# Nanobody design review: a putative DnaT-like domain-containing protein from Pseudomonas

The starting design is a 120-residue nanobody modelled against a putative DnaT-like domain-containing protein from Pseudomonas, with all three CDRs reaching the target.

Target sequence, possibly one domain of the protein: MIIVEHGKGTDSAANSYTDLESLRFHARYFRFPIPSGESEQIEYLMRAVAAMDGMRWKGERTLSVQPLAWPRSGIVFNGAWVDDRLVPYGIRHGQVMLAIEMYADDQGLEMVEPKYAHDKGRLIPLSRSSAEYRLDPPLWVSSRTQFADYLVMRGLSIVR

Starting binder: EVQLVESGGGVVQPGGSLRLSCAASGFILSRFAMYWYRQAAGIERELIARISIAGWLEYVDSVKGRFTISRDNSENTMYLQMNSLRAEDTGLYYCAKRRPGSSRGELDIWGQGTLVTVSS

This is the structural model for those sequences.
């Protein structure tokens, strides 16, 4: 059962930053495969949050007793303090993308990070084998890119 | 044709270092999750390290802090830097890739392996 951390860090039962509806929406929107069964979808979301809990995040947990690594305090992002009772969108969406990536990894699927020439907000594919990307939807962004500004940049990220 | 060729194995003393290479051909290595396994005599192959499509690194506890995966996309090659080697690290080291649409290791693509011997 998924219990979402809504940002305050006070729900001792919280076990996820996101839910099945967000996973299914983004998988459909970006046209990425996910498992068809609900129990498997939950398993990938739980694997993703467990991996995120092992990462070297900036700042410190907002409450020492909170169950998850987020929310966090003492983080500056784009010149402003991150609200220490808020889980940033990039963390919630990053969990979604990490779950999708983990499924692709397990299935041996190719995922190609976009390599495009930028032309007035449009992206022009540079690889013929990767020309399947739709130009109308937003470009997808990997979990690593979503997390990058929140991680300590002393070395490689650690994923469990 | 998809091929993986491991190299860089050898004989080292305990505490020594080796750098293993996994040269890939027939596919672009950075587009897939890649795996390192090892096999000691009389034991099943064990997963020791993984690099995800997004570049996240995972290690089993017995090698964490001592082994490091990296890759060089211009050379289409993955590496395993092994430091502080122990006798228990002796074995045949393989790199691997999963076949598309399979979650079973039996359908993975493997190299021939490279032997690492840590002599006491």
């Amino acid at each position: 059962m998924i219990i979402v951390e809504h940002g305050k860090g006070t729900d001792s039962a919280a076990n996820s930053y996101t839910d099945l509806e967000s996973l299914r929406f983004h998988a459909r929107y970006f046209r990425f495969p996910i498992p068809s069964g609900e129990s498997e979808q939950i398993e990938y979301l739980m694997r993703a949050v467990a991996a995120m809990d092992g990462m070297r995040w900036k700042g410190e947990r907002t409450l020492s007793v909170q169950p998850l690594a987020w929310p966090r305090s003492g983080i500056v992002f784009n010149g402003a303090w991150v609200d220490d009772r808020l889980v940033p969108y990039g963390i919630r969406h990053g969990q979604v993308m990490l779950a999708i990536e983990m499924y692709a990894d397990d299935q041996g699927l190719e995922m190609v990070e976009p390599k495009y020439a930028h032309d007035k907000g449009r992206l022009i594919p540079l690889s013929r084998s990767s020309a399947e990307y739709r130009l109308d939807p937003p470009l997808w962004v990997s979990s690593r890119t979503q997390f990058a500004d929140y991680l300590v940049m002393r070395g490689l990220s650690i994923v469990r | 044709e998809v091929q993986l060729v491991e190299s860089g194995g050898g004989v080292v003393q305990p505490g020594g270092s080796l750098r293993l290479s996994c040269a890939a051909s027939g596919f672009i290595l950075s587009r897939f999750a890649m795996y390192w396994y090892r096999q000691a005599a009389g034991i099943e192959r064990e997963l020791i390290a993984r690099i995800s499509i997004a570049g996240w690194l995972e290690y089993v506890d017995s090698v964490k802090g001592r082994f490091t995966i990296s890759r060089d996309n211009s050379e289409n090659t993955m590496y395993l830097q092994m430091n502080s080697l122990r006798a228990e690290d002796t074995g045949l080291y393989y790199c691997a890739k999963r076949r598309p649409g399979s979650s079973r290791g039996e359908l993975d693509i493997w190299g021939q392996g490279t032997l690492v011997t840590v002599s006491s």

Residues are numbered sequentially along each chain, without an antibody scheme. All structures and outcomes here are computed predictions, with no measurement behind them.

The binder gathers around the target's Asp105: Ala33 and Ile53 lie against it, Arg50 forms a salt bridge with it, and Tyr35 hydrogen-bonds to its backbone. Binder Arg98 rests on the neighboring Asp106, while Arg31 and Phe32 cover the target loop from Leu109 to Val112. Binder Trp56 occupies a more hydrophobic patch around the target's Met55 and Phe147. This design is the current lead as the trials begin.

## Trial 1: Trp56Tyr/Pro100His

Trp56Tyr/Pro100His likely makes the binder neither tighter nor looser than the current lead, and is not carried forward. In CDR2, Tyr56 keeps tryptophan's contacts with target Met55, Ser143 and Arg144. It gives up Phe147 and Leu151 but reaches Leu98 and hydrogen-bonds to the Arg144 backbone. In CDR3, His100 meets target Leu109, where proline only grazes Gln107 and Gly108. Gains and losses may cancel.

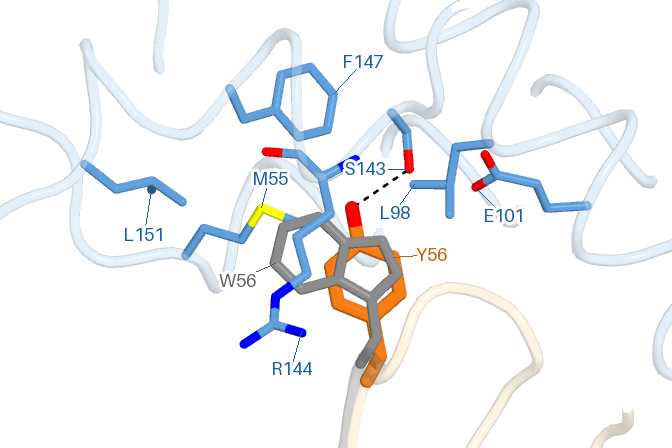
Trp56Tyr near target Met55, Leu98, Ser143 and Arg144, with the old side chain gray, the new one orange and target residues blue. These views use one predicted model apiece and draw its polar contacts as dashes; some don't hold up in repeat predictions, and the text doesn't count them.

## Trial 2: Tyr35Arg/Trp56Leu

The Tyr35Arg/Trp56Leu variant's predicted binding falls far below that of the current lead. It has no reliable placement, so only the old contacts offer clues. Leucine cannot reproduce tryptophan's broad ring or its hydrogen bond to target Ser143, and arginine replaces the CDR1 tyrosine bonded to the target's Asp105 backbone. Either mutation could be responsible.

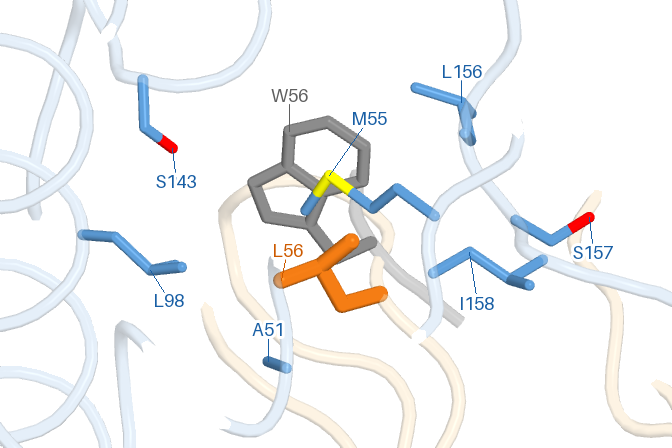
Trp56Leu with target Met55, Leu98 and Ser143.

## Trial 3: Leu57Ile/Arg98Gly

With Leu57Ile/Arg98Gly in place, the binder is expected to bind much worse. In the current lead, CDR2's Leu57 contacts target Leu156 and CDR3's Arg98 contacts Asp106; the variant's contacts are uncertain. Glycine removes a positive side chain beside an acid and may loosen CDR3, though the milder isoleucine change cannot be cleared.

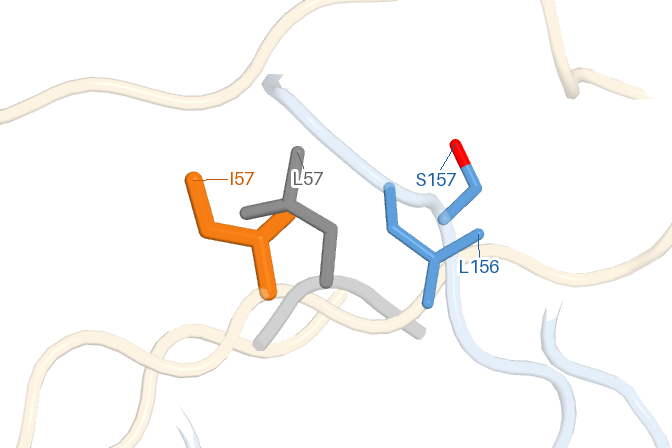
Leu57Ile beside target Leu156 and Ser157.

## Trial 4: Ser52His/Ser102Leu

Ser52His/Ser102Leu likely makes a looser binder than the current lead. Ser52 in CDR2 only brushes target Asp105, as Ser102 in CDR3 does Gln107. Both replacements are bulkier, and histidine might crowd Asp105, but the variant is placed too uncertainly to tell.

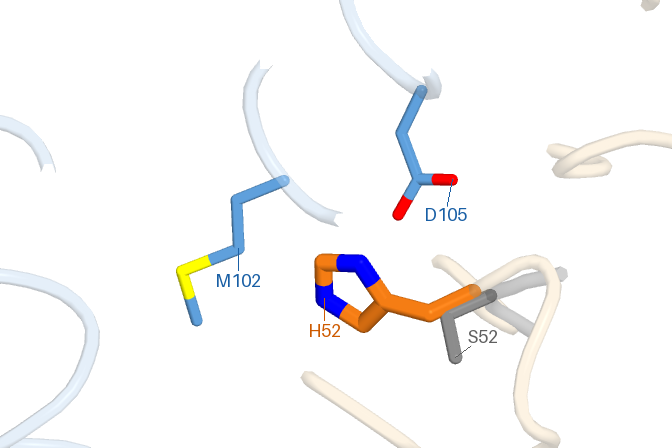
Ser52His near target Met102 and Asp105.

## Trial 5: Ala33Arg

The Ala33Arg variant underperforms the current lead by a wide margin in predicted binding. The methyl group of this CDR1 alanine sits directly against target Asp105. Arginine offers a complementary charge, yet no dependable bound arrangement emerges. The likely reason is a lack of room, with binder Arg50 already pairing with that acid.

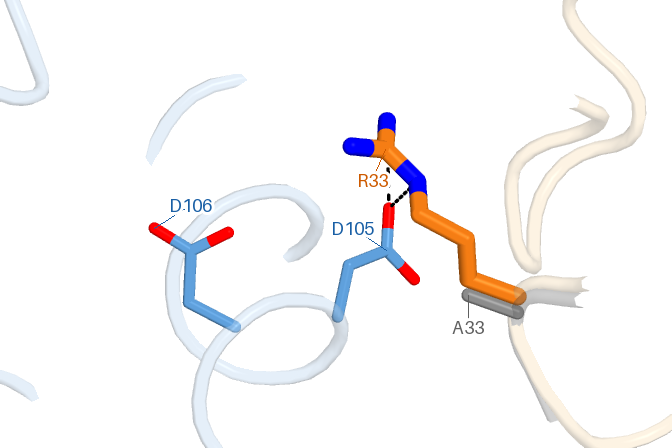
Ala33Arg beside target Asp105 and Asp106.

## Trial 6: Tyr35Ala/Ser52Gly

With Tyr35Ala/Ser52Gly in place, the binder is predicted to bind about the same, and the current lead stays. Ala35 loses the hydrogen bond to the target's Asp105 backbone, Gly52 skims Asp105 much as serine does, and binder Arg98 gains contact with target Gly108. The tyrosine appears dispensable, at least in this pairing.

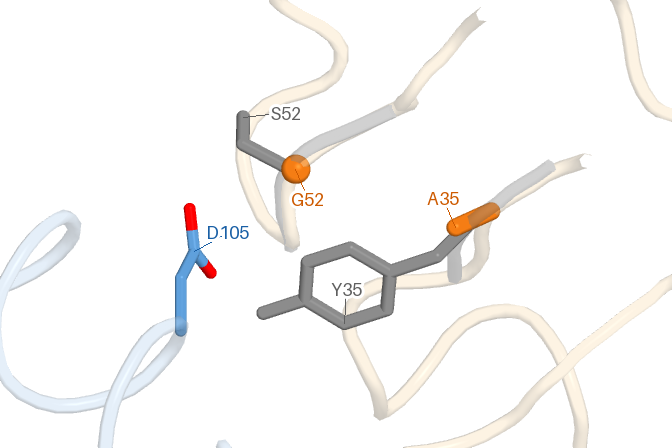
Tyr35Ala/Ser52Gly around target Asp105.

## Trial 7: Arg98Tyr/Pro100Ser

Arg98Tyr/Pro100Ser likely makes the binder far looser than the current lead. Tyrosine puts a neutral ring in place of the cation beside target Asp106, and serine removes proline's backbone restraint near Gln107 and Gly108. Either might unsettle CDR3, but the model gives no trustworthy new contacts.

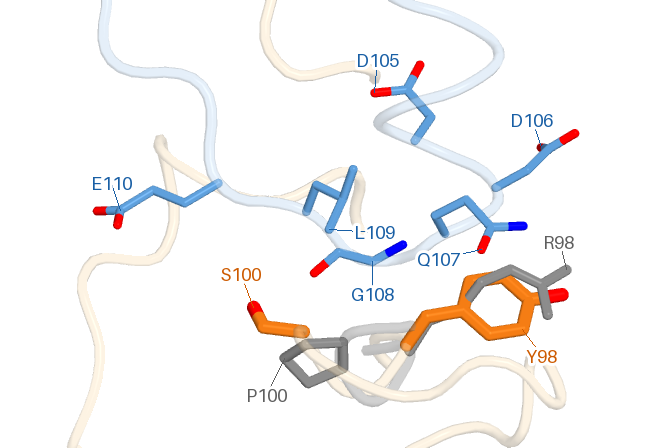
Arg98Tyr/Pro100Ser, laid onto the earlier design's pose, along target Asp105 to Glu110.

## Trial 8: Arg31Gly/Ala33Ser

The Arg31Gly/Ala33Ser variant's computed binding trails far behind the current lead, and its position on the target is unresolved. Arg31 in CDR1 makes a salt bridge with target Glu110, lies against Val112 and shares a backbone hydrogen bond with Met111. Glycine deletes that side chain and frees the backbone, while serine adds a hydroxyl beside Asp105. Both may contribute.

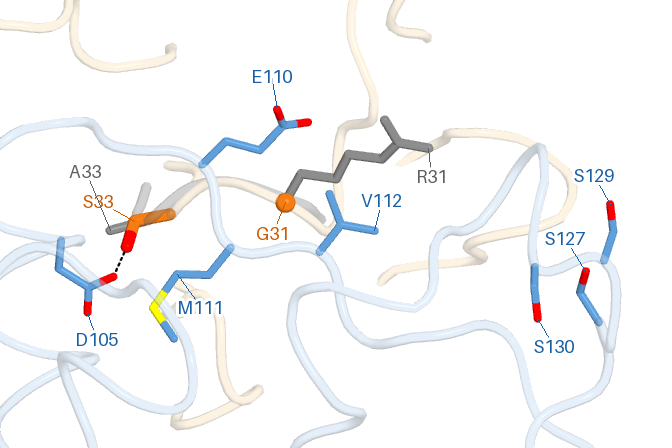
Arg31Gly/Ala33Ser with target Asp105, Glu110, Met111 and Val112.

## Trial 9: Trp56Arg

With Trp56Arg in place, the binder is expected to bind far worse, and it cannot be placed with confidence. Tryptophan lies among target Met55, Phe147, Leu151 and Arg144. A flexible cation probably suits neither the nonpolar side chains nor the nearby positive charge. This single mutation shows that position 56 matters to the prediction.

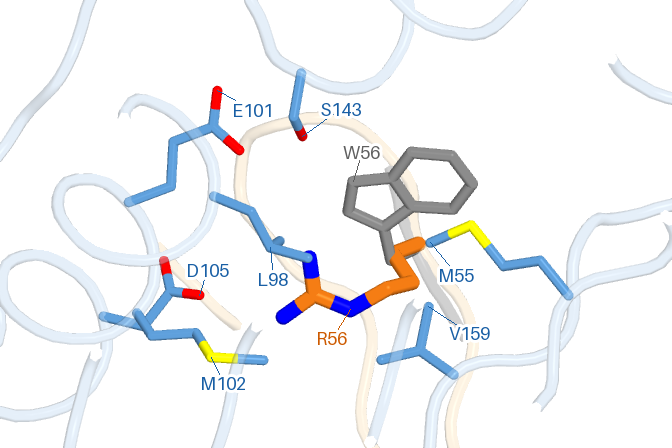
Trp56Arg, superimposed on the earlier design's pose, near target Met55, Leu98, Glu101 and Ser143.

## Trial 10: Phe32Asn/Arg98Lys

Phe32Asn/Arg98Lys likely makes a tighter binder, and the variant becomes the current lead. In CDR1, Asn32 gives up phenylalanine's contact with target Leu109 but adds a hydrogen bond to Glu110. Lys98 keeps the positive charge against Asp106, hydrogen-bonds to its backbone and reaches Gly108.

Elsewhere, binder Ile53 gains contact with target Glu101 and Glu110, and binder Arg50 is no longer close to the like-charged target Arg47. These gains seem to outweigh the loss of the binder's Arg31 salt bridge and Tyr35 hydrogen bond, though neither mutation can be credited alone.

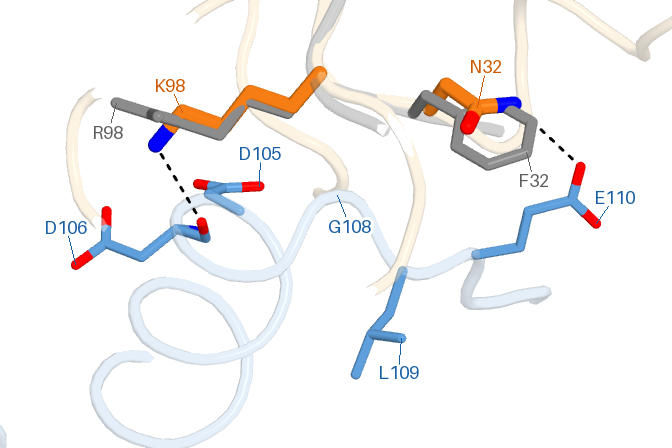
Phe32Asn/Arg98Lys with target Asp106, Gly108, Leu109 and Glu110.

## Trial 11: Arg50Asn/Lys98Leu/Pro100Ser

The Arg50Asn/Lys98Leu/Pro100Ser variant greatly underperforms the current lead in predicted binding. Asn50 in CDR2 loses the salt bridge to target Asp105 and finds no lasting substitute. Leu98 still touches Asp106 and Gly108 but lacks lysine's hydrogen bond, while Ser100 remains as peripheral as proline. Removing positive charge opposite these acids is the most plausible cost.

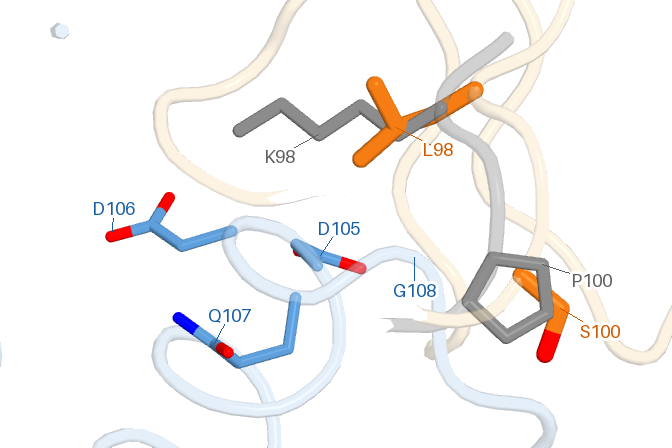
Lys98Leu/Pro100Ser along target Asp105 to Gly108.

## Trial 12: Asn32Asp/Pro100Ile

With Asn32Asp/Pro100Ile in place, the binder is predicted to bind much worse. Aspartate puts a negative charge where asparagine hydrogen-bonds to target Glu110, inviting repulsion. Isoleucine may also reshape CDR3 near Gln107 and Gly108. Without a reliable model of the complex, both explanations remain tentative.

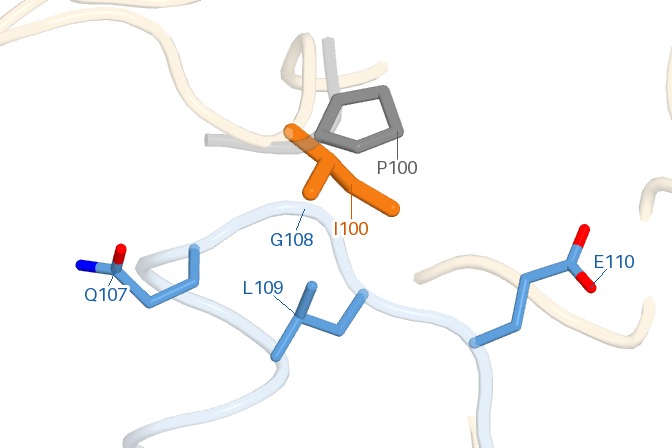
Pro100Ile, laid onto the earlier design's pose, near target Gln107 to Glu110.

## Trial 13: Asn32Phe/Glu58Thr/Lys98Ile

Asn32Phe/Glu58Thr/Lys98Ile likely makes the binder looser than the current lead, and its pose shifts. Phe32 trades the hydrogen bond to target Glu110 for renewed contact with Leu109, and binder Arg31 regains its salt bridge. Position 58 in CDR2 has no consistent partner before or after. Ile98 keeps Gly108 but loses Asp106 altogether, which may explain the decline.

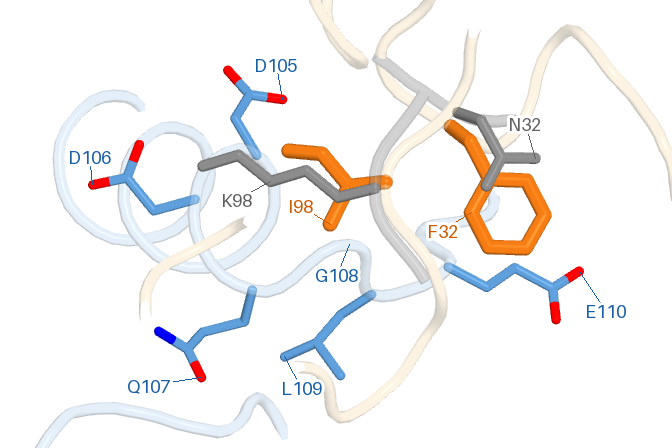
Asn32Phe/Lys98Ile along target Asp105 to Glu110.

## Trial 14: Ile53Val

The Ile53Val variant outperforms the current lead in predicted binding and takes its place. Valine is one carbon smaller, yet keeps this CDR2 position's contacts with target Glu101, Asp105, Glu110 and Met111, including the backbone hydrogen bond to Asp105. The local contacts therefore do not explain the gain. It may be indirect: binder Arg104 now forms salt bridges with target Glu43 and Asp106, although it also approaches Arg47.

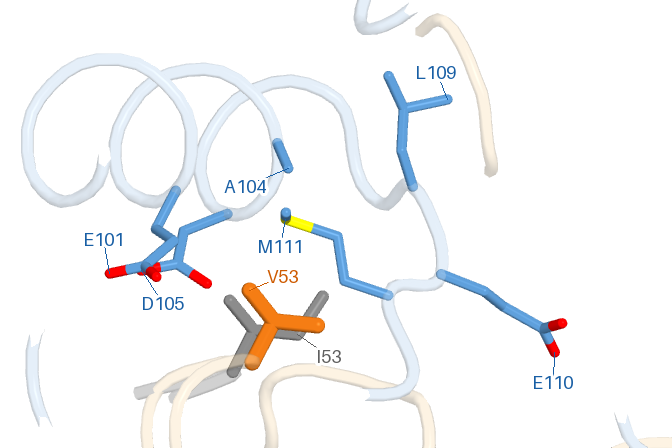
Ile53Val among target Glu101, Asp105, Glu110 and Met111.

## Trial 15: Trp56Phe/Leu57Ser/Gly101Asn

With Trp56Phe/Leu57Ser/Gly101Asn in place, the binder is expected to bind far worse. Phe56 keeps target Met55 and Arg144 and reaches Leu98, but loses Phe147, Leu151 and the Ser143 hydrogen bond. Position 57 stays marginal, and Asn101 in CDR3 preserves glycine's backbone bond with Gln107. Binder Val53 also loses target Glu110, and binder Arg104 leaves Glu43 and Arg47.

Tyr56 makes similar ring contacts in trial 1 while still hydrogen-bonding, so the missing polar group is a suspect, though the accompanying mutations differ.

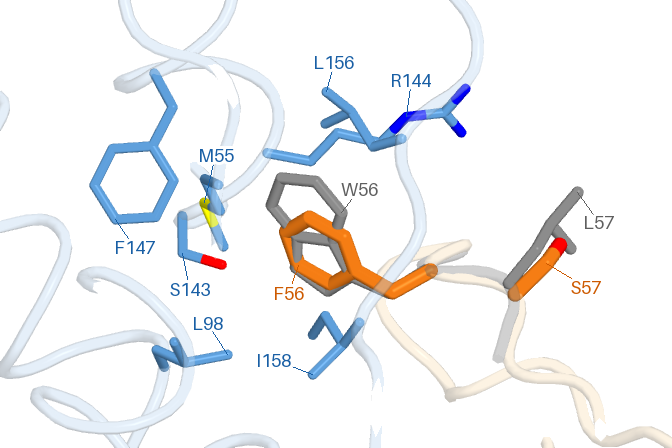
Trp56Phe/Leu57Ser with target Met55, Leu98, Ser143, Arg144 and Ile158.

## Trial 16: Asn32Phe/Gly55Asp/Glu58Thr

Asn32Phe/Gly55Asp/Glu58Thr likely makes a tighter binder, and all three pass into the current lead. Phe32 exchanges asparagine's hydrogen bond for ring contact with target Leu109 and Glu110. Asp55 in CDR2, like glycine, only grazes Arg144, though opposite charges may help, and Thr58 makes no lasting contact. Binder Arg31 recovers its Glu110 salt bridge and Lys98 its Gly108 contact, while Val53 loses packing against Asp105 and Glu110, and Trp56 against Leu151.

Asn32Phe/Glu58Thr also appears in trial 13, which casts suspicion on Lys98Ile there without isolating the source of the gain here.

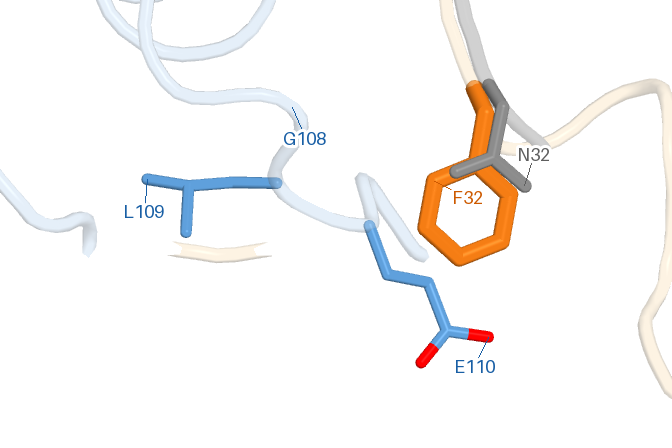
Asn32Phe beside target Gly108, Leu109 and Glu110.

## Trial 17: Ser102Tyr

The Ser102Tyr variant's predicted binding falls short of the current lead, so serine stays. Either side chain at this CDR3 position makes only glancing contact with target Gln107, and the contacts do not explain the loss.

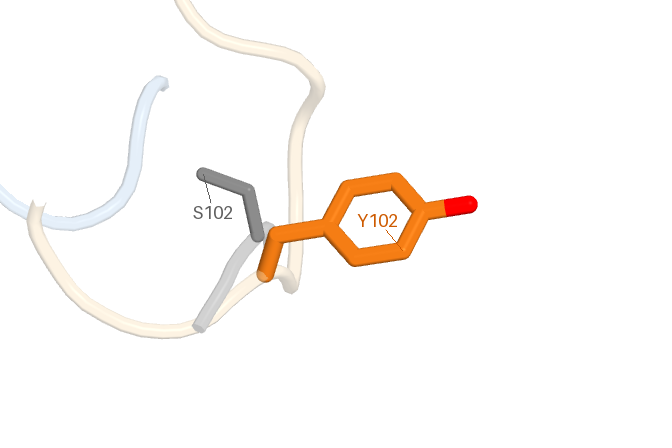
Ser102Tyr, with no target residue close enough to be drawn.

## The final design and what the target favors

The best design comes from trial 16 and carries Ile53Val/Gly55Asp/Glu58Thr/Arg98Lys, with position 32 back at phenylalanine. It is predicted to bind far better than the start, and its interface is modelled with confidence.

Final binder: EVQLVESGGGVVQPGGSLRLSCAASGFILSRFAMYWYRQAAGIERELIARISVADWLTYVDSVKGRFTISRDNSENTMYLQMNSLRAEDTGLYYCAKKRPGSSRGELDIWGQGTLVTVSS

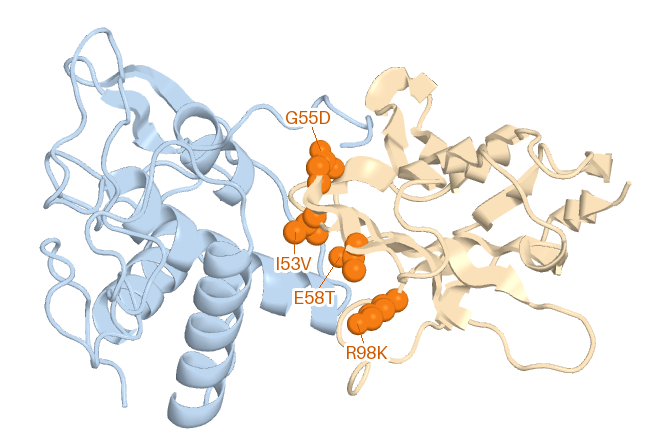
The whole final complex, with the target pale blue, the binder pale orange and side chains that differ from the start as orange spheres.

The predictions favor positive side chains facing the acidic end of the target's helix and the loop that follows: binder Arg50 at Asp105, Lys98 at Asp106 and Arg31 at Glu110. Every variant with a neutral residue at 98 fares worse, although each carries other mutations. Close to Asp105, they favor compact binder residues, alanine at 33 and valine at 53. Phenylalanine and asparagine both appear workable at 32, and backbone hydrogen bonds join binder Arg31 and Gly101 to target Met111 and Gln107.

At the target's Met55 patch, the predictions favor an aromatic residue at binder position 56 that can also hydrogen-bond to Ser143: tryptophan, or possibly tyrosine. They argue directly against arginine at 33 or 56 and tyrosine at 102. Combined mutations give weaker grounds to avoid leucine or phenylalanine at 56, aspartate at 32, and loss of the arginines at 31 and 50.